A phenylalanine in a helix gives this site its character: several residues of the bound nanobody crowd around this one aromatic ring. The target is a Tox-URI2 domain-containing protein from Saprospirales, and the sequence shown may be a single domain of it. The ring has hydrophobic neighbors, and the surface around it is rich in lysine and arginine.

Target sequence: MKDHGNSNRNKKPHHLYEIRDSLDDDVFKYGISHGPVDKDGYSNRMRIQVDFLNLGVKWLRFFGRIILFDIPGRKEAKRIEREHIRKHREAHGHNPRGNIKD

Starting nanobody sequence: QVQLVESGGGSVQAGGSLRLSCAASGSTSSIYAMGWFRQAPGKEREGVAALFTDDDDTYYANSVKGRFTVSLDNAKNTVYLQMNSLKPEDTALYYCAALLKSRGPVTFSSGKAYWGQGTQVTVSA

Both chains are numbered sequentially, so the nanobody numbers do not follow an antibody scheme. The structures and the effects on binding all come from a prediction model; they are plausible estimates, and nothing here has been measured.

The aromatic residue is target F52. In the starting model it is packed by the binder's A33, F37, A50, F52, A97 and L99. The binder's D54 and D55 form salt bridges with target R45, and D57 forms one with target K29. In CDR3, V106 lies against target Y42 and V50, while F108 contacts target N54, K58, W59 and L60. Each mutant below is compared with the best design so far.

## K to D at position 101

This mutation reverses a charge in CDR3. The binder's K101 packs against target N44. The modeled complex suggests that K to D at position 101, versus the starting design, greatly loosens binding to the target, so the starting design stands. The model does not place D101 with confidence, and the contacts therefore offer no firm reason for the loss.

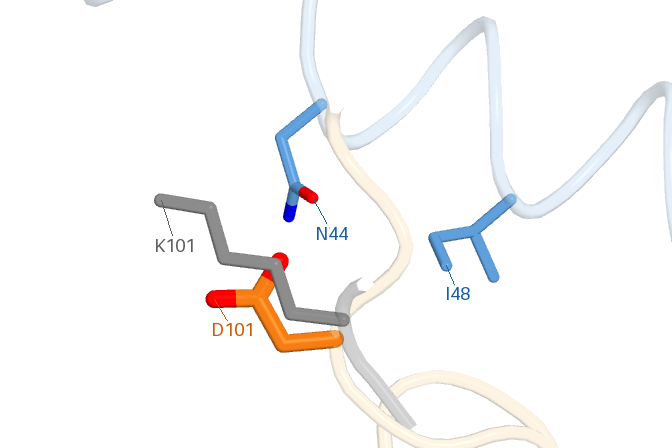
K to D at position 101, with the variant laid onto the earlier design's pose, the old side chain in gray, the new one in orange and target N44 and I48 in blue. Throughout, dashed lines are the polar contacts of just the one model drawn; the discussion ignores those that don't recur across predictions.

## A to L at position 113

Position 113 lies late in CDR3, where the small A113 just reaches target L55. For the binder in complex with the target, the A to L variant is predicted to be a strongly affinity-reducing change, and the starting design is kept. L113 has no reliable modeled position. Its greater bulk may be hard to fit here, although the contacts cannot confirm this.

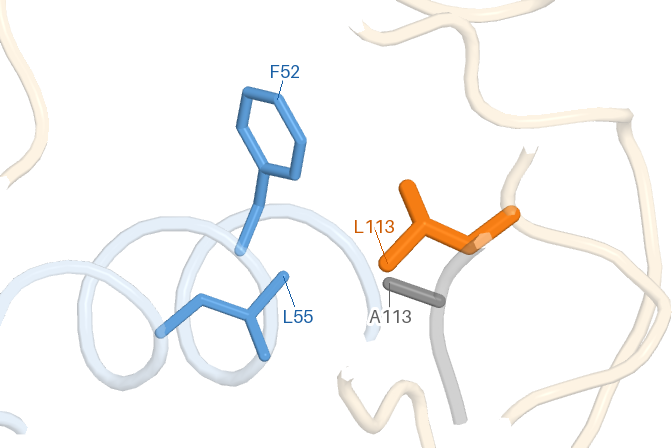
A to L at position 113, with target F52 and L55.

## T to K at position 58

In CDR2, T58 comes near target G98, I100 and K101 without making a substantial contact. With T changed to K, the binder's predicted hold on the target is tighter. This mutant becomes the best design so far. K58 packs against target D102 and forms a salt bridge with it, and the backbones of K58 and target I100 share a hydrogen bond. The likely gain is the pairing of opposite charges, which threonine cannot provide.

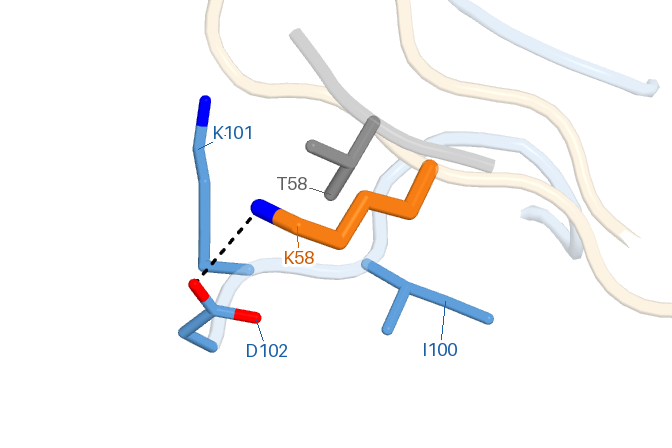
T to K at position 58, with target I100, K101 and D102.

## Y to E at position 32 and K to T at position 58

This mutant pairs a CDR1 mutation with a return to threonine in CDR2. Y32 packs on target H4 and I48, while K58 holds target D102 as described above. For the double variant, the predicted strength of binding shrinks, and the best design so far is unchanged. E32 hydrogen-bonds to target N44, but T58 makes only slight contact with G98 and I100. Losing the salt bridge to D102 may account for the decline, though the two mutations are not separated here.

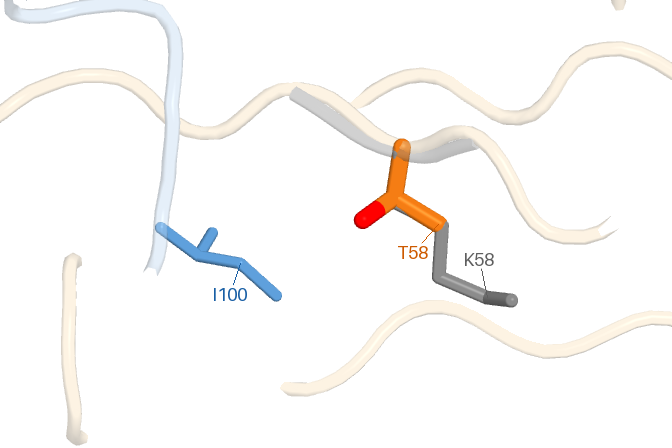
K to T at position 58, with the old binder laid onto the new pose and target I100 drawn.

## L to M at position 99

L99, in CDR3, packs on target I48, D51 and F52. In silico, L to M at position 99 should raise affinity for the target, and the mutation is carried forward. M99 touches the same three residues, so its own contacts do not explain the gain. Elsewhere, K58 now packs on target I100, and Y60 packs on and hydrogen-bonds to D102; these shifts may contribute.

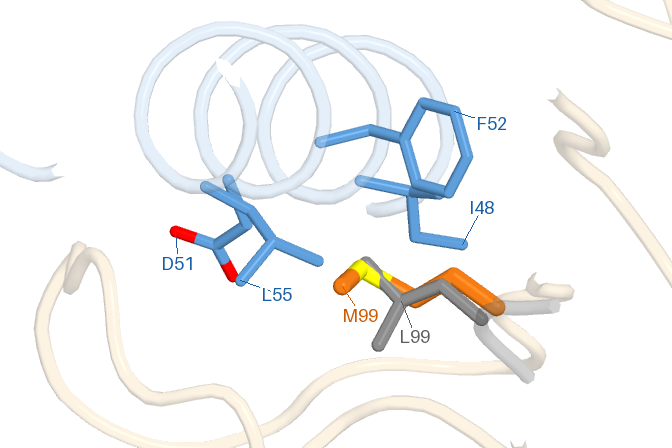
L to M at position 99, with target I48, D51, F52 and L55.

## I to P at position 31

I31 is a CDR1 residue that packs on target M1. With P in its place, the target is predicted to be engaged about as well as by the best design so far, which is retained. P31 makes no steady contact with the target. The hydrophobic touch on M1 therefore seems to contribute little.

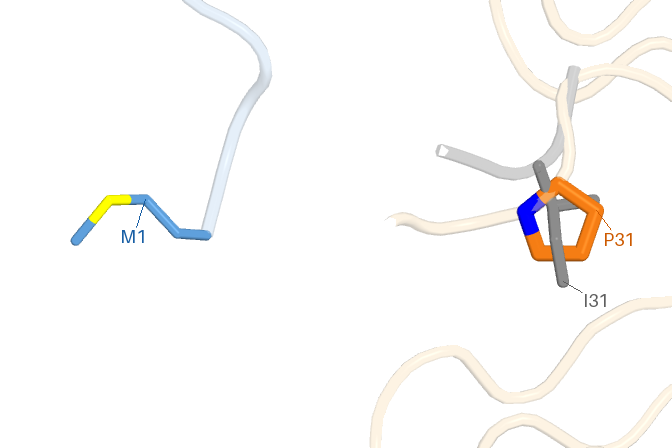
I to P at position 31, with target M1.

## G to I at position 104

In CDR3, the backbone of G104 hydrogen-bonds to target R47. The modeled complex suggests that G to I at position 104, versus the best design so far, greatly loosens binding to the target, and the mutation is dropped. I104 has no steady contact with the target, and the hydrogen bond to R47 is gone. A bulky side chain probably does not suit a place where glycine has none.

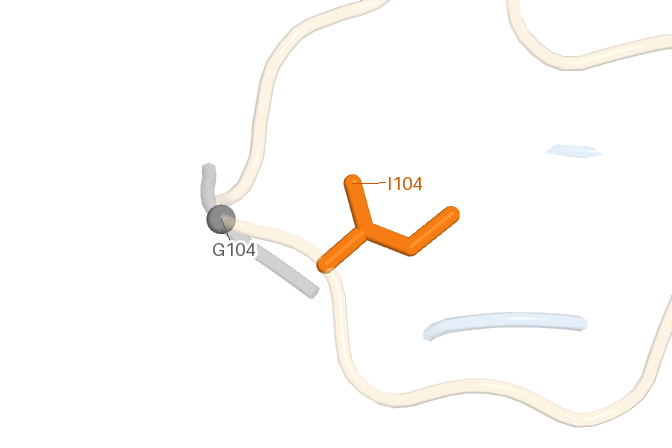
G to I at position 104, where no target residue is close enough to be drawn.

## G to S at position 35

G35 belongs to CDR1 and only just meets target F52. For the binder in complex with the target, the G to S variant is predicted to be a strongly affinity-reducing change, and the best design so far keeps its glycine. S35 does pack on F52, but A33 loses its own contact with that ring, and the backbone hydrogen bond between the binder's G47 and target G56 disappears. Even a small polar side chain may be unwelcome beside the aromatic residue.

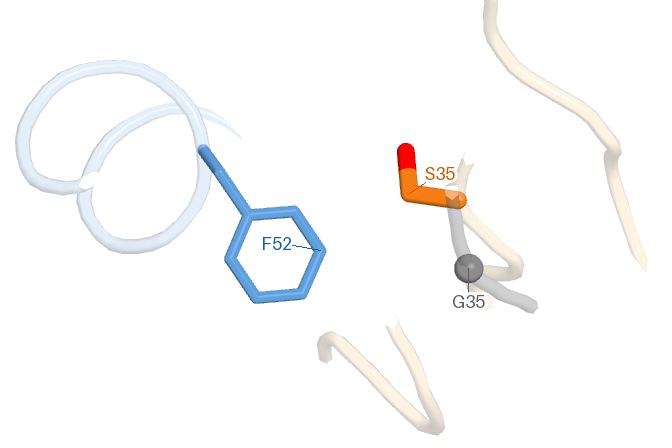
G to S at position 35, with target F52.

## S to R at position 29

The backbone of S29, in CDR1, hydrogen-bonds to target H4. With S changed to R, the binder's predicted hold on the target is neither tighter nor looser, and the best design so far stays in place. R29 loses that bond and gains only a faint contact with target M1. This edge of the interface appears to carry little of the binding.

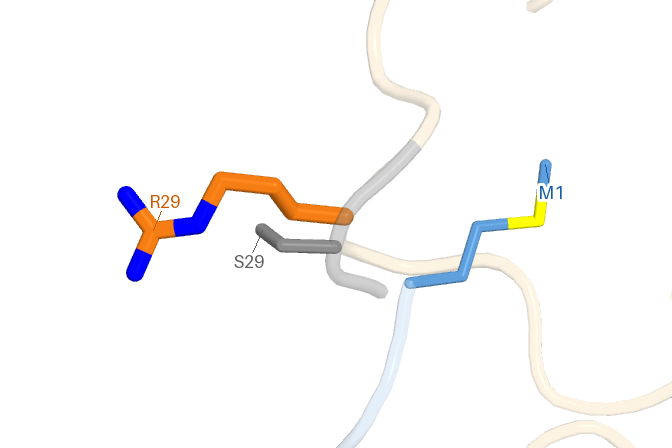
S to R at position 29, with target M1.

## Y to E at position 32 and D to Q at position 54

This mutant joins a CDR1 mutation to one in CDR2. Y32 packs on target H4 and I48. D54 packs on H4 and R45, forms a salt bridge with R45, and hydrogen-bonds through its backbone to N6. For the double variant, the predicted strength of binding grows, and both mutations are carried forward. E32 now packs on R45 and I48 and takes over the salt bridge to R45. The side chain of Q54 hydrogen-bonds to N6 and to the backbones of M1 and D3, and it also packs on K2 and R45. The pair may work by keeping a negative charge for R45 while adding polar contacts, but neither mutation can be credited alone.

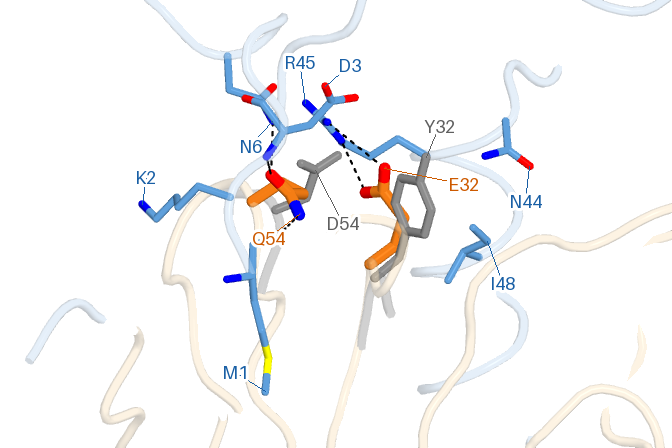
Y to E at position 32 and D to Q at position 54, with target M1, K2, D3, N6, N44, R45 and I48.

## F to L at position 52 and S to V at position 102

The binder's own F52, in CDR2, packs on target K29, Q49, F52 and L53. In CDR3, S102 packs on target R47 and I48 and hydrogen-bonds to D51. In silico, the two mutations together should sharply lower affinity for the target, and neither is kept. L52 retains only Q49, and V102 only I48. The loss of an aromatic side chain and of a polar contact both fit the result, and the mutant does not divide the blame.

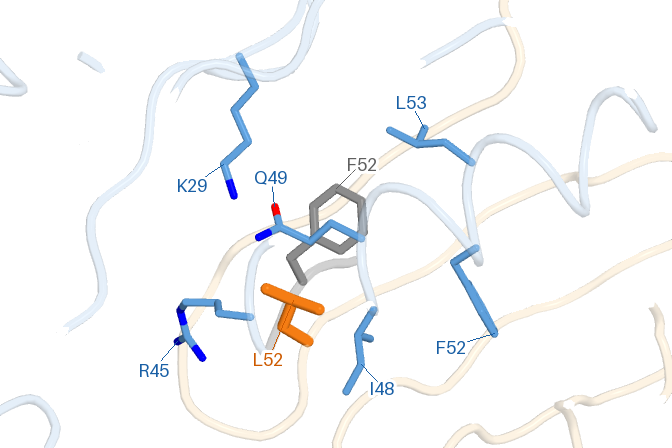
F to L at position 52, with target K29, R45, I48, Q49, F52 and L53.

## D to G at position 57

D57, in CDR2, packs on target K29, G98 and N99, forms salt bridges with K29 and K101, and hydrogen-bonds to N99. It also sits near the like charge of target E81. With G in its place, the target is predicted to be engaged about as well as by the best design so far, which remains unchanged. G57 just grazes K29 and G98. So many lost contacts would suggest a penalty; relief from the repulsion of E81 may offset it, but the contacts do not settle the point.

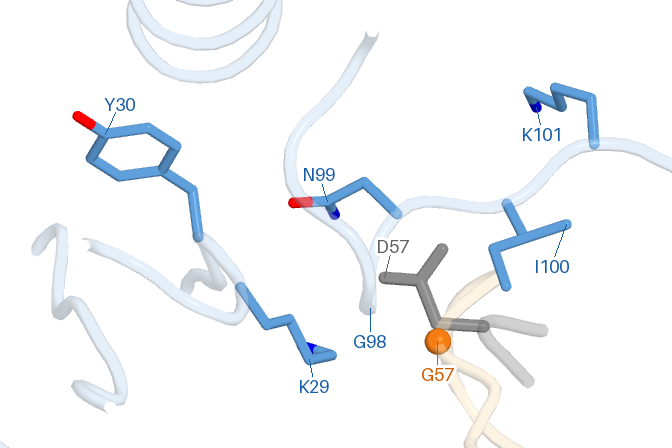
D to G at position 57, with target K29, Y30, G98, N99, I100 and K101.

## F to H at position 52 and D to N at position 55

Both mutations lie in CDR2. The binder's F52 packs on target K29, Q49, F52 and L53. D55 forms a salt bridge with K29, hydrogen-bonds to Q49, and bonds through its backbone to K101. The modeled complex suggests that this double mutation, versus the best design so far, greatly loosens binding to the target, and it is not adopted. Neither new side chain is confidently placed. A more polar ring and a lost negative charge could each do harm, and their shares remain unknown.

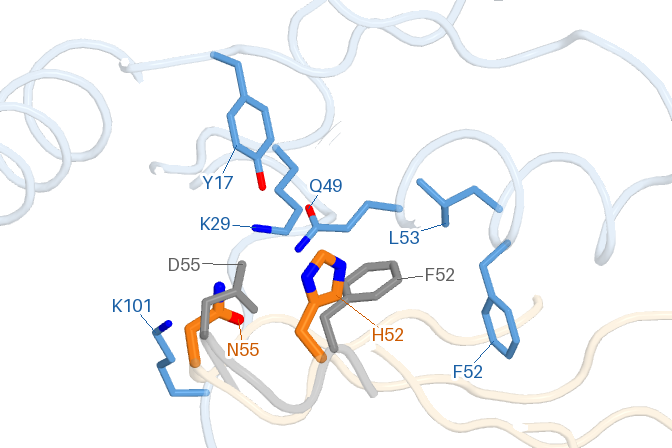
F to H at position 52 and D to N at position 55, with the variant laid onto the earlier design's pose and target Y17, K29, Q49, F52, L53 and K101 drawn.

## G to E at position 35

G35 again lies close to target F52 with hardly any contact. For the binder in complex with the target, the G to E variant is predicted to be a strongly affinity-reducing change, so glycine stays. The position of E35 is uncertain in the model. A large, charged side chain is probably a poor match for these hydrophobic surroundings.

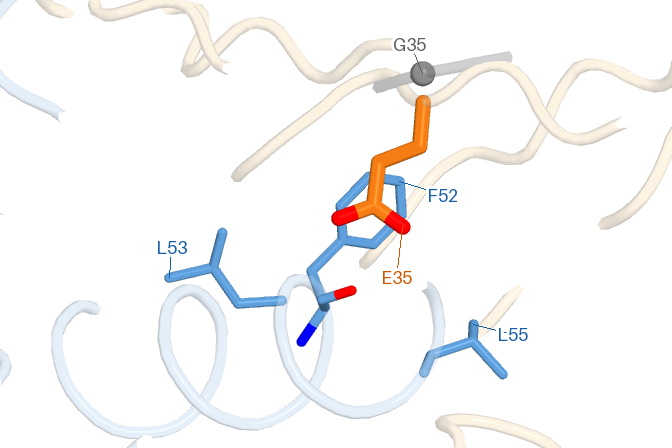
G to E at position 35, with the variant laid onto the earlier design's pose and target F52, L53 and L55 drawn.

## T to S at position 28

T28, in CDR1, lightly touches target M1. With T changed to S, the binder's predicted hold on the target is neither tighter nor looser, and the best design so far is retained. S28 makes the same light contact. The two side chains are both small and polar, which fits the lack of change.

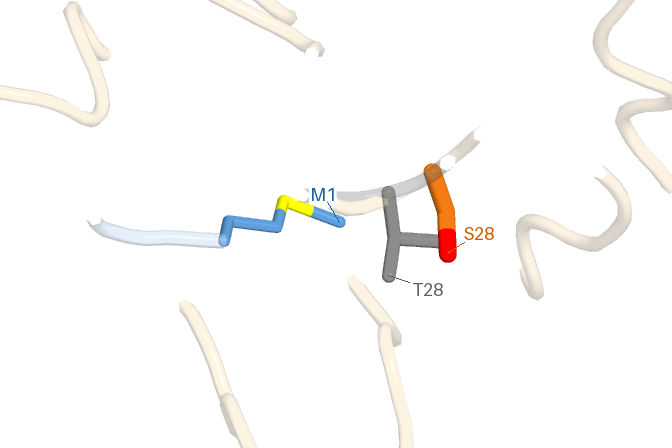
T to S at position 28, with target M1.

## T to V at position 28 and D to W at position 57

This mutant places hydrophobic side chains in CDR1 and CDR2. T28 lightly touches target M1, and D57 has the salt bridges to K29 and K101 already described. For the double variant, the predicted strength of binding shrinks greatly, and neither mutation is carried forward. V28 has no steady contact. W57 packs on F28, K29, Q49, L53 and G98 and hydrogen-bonds to the backbone of G98, yet E32 loses its salt bridge to R45. A bulky hydrophobic group may suit this charged surface poorly, but the mutations are not separated.

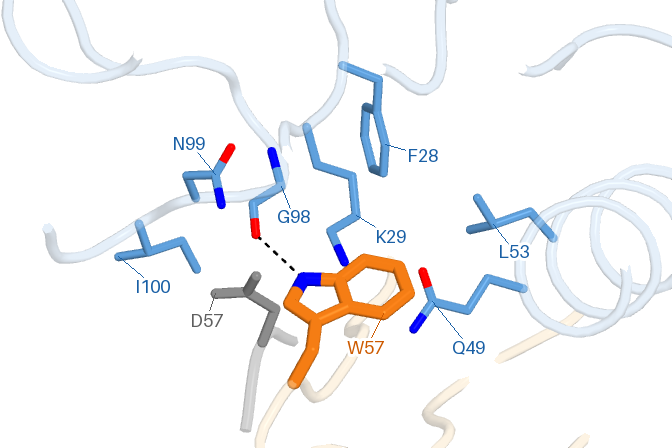
D to W at position 57, with target F28, K29, Q49, L53, G98, N99 and I100.

## D to M at position 57

Here D57, with the same salt bridges to target K29 and K101, is changed alone. In silico, D to M at position 57 should lower affinity for the target, and aspartate is kept. M57 packs on F28, K29, Q49 and G98, but E32 no longer packs on R45, nor the binder's F52 on K29. An uncharged, hydrophobic side chain is probably a poor replacement among these lysines.

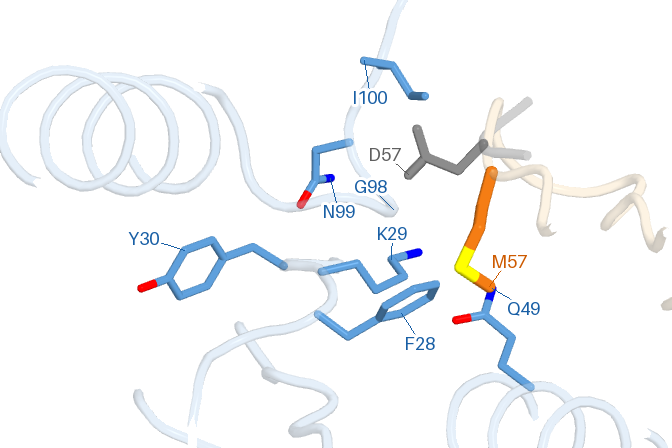
D to M at position 57, with target F28, K29, Y30, Q49, G98, N99 and I100.

## The final design

The overall best design carries Y to E at position 32, D to Q at position 54, T to K at position 58 and L to M at position 99. Its predicted binding is far stronger than that of the starting nanobody.

Final nanobody sequence: QVQLVESGGGSVQAGGSLRLSCAASGSTSSIEAMGWFRQAPGKEREGVAALFTQDDDKYYANSVKGRFTVSLDNAKNTVYLQMNSLKPEDTALYYCAAMLKSRGPVTFSSGKAYWGQGTQVTVSA

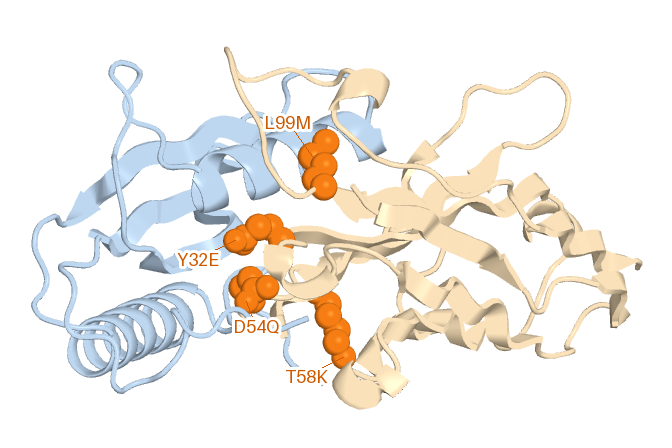
The whole final complex, with the target in pale blue, the binder in pale orange and the side chains that differ from the start as orange spheres.

## What this target wants from a binder

The predictions favor a hydrophobic center around target F52, with small residues where space looks limited. At position 99, methionine is preferred to leucine. Position 52 seems to need its phenylalanine, although both replacements came with a second mutation. Glycine is favored at 35, where serine and glutamate both fail, and at 104, where isoleucine does. Alanine is favored over leucine at 113.

Around the center, charge and polarity matter. Lysine at 58 suits target D102. Glutamate at 32 and glutamine at 54 suit R45 and the target's first residues, but the evidence supports them only as a pair. Position 57 tolerates glycine as well as aspartate, while methionine is worse; tryptophan also looks poor, though it was tried only alongside another mutation. Lysine at 101 is better left alone, for reasons the model does not show.

The CDR1 edge is more forgiving: single mutations at 28, 29 and 31 change little. What to avoid, then, is bulk or polarity at the tight positions near F52, and large hydrophobic side chains facing the lysines. More contacts do not by themselves mean stronger predicted binding.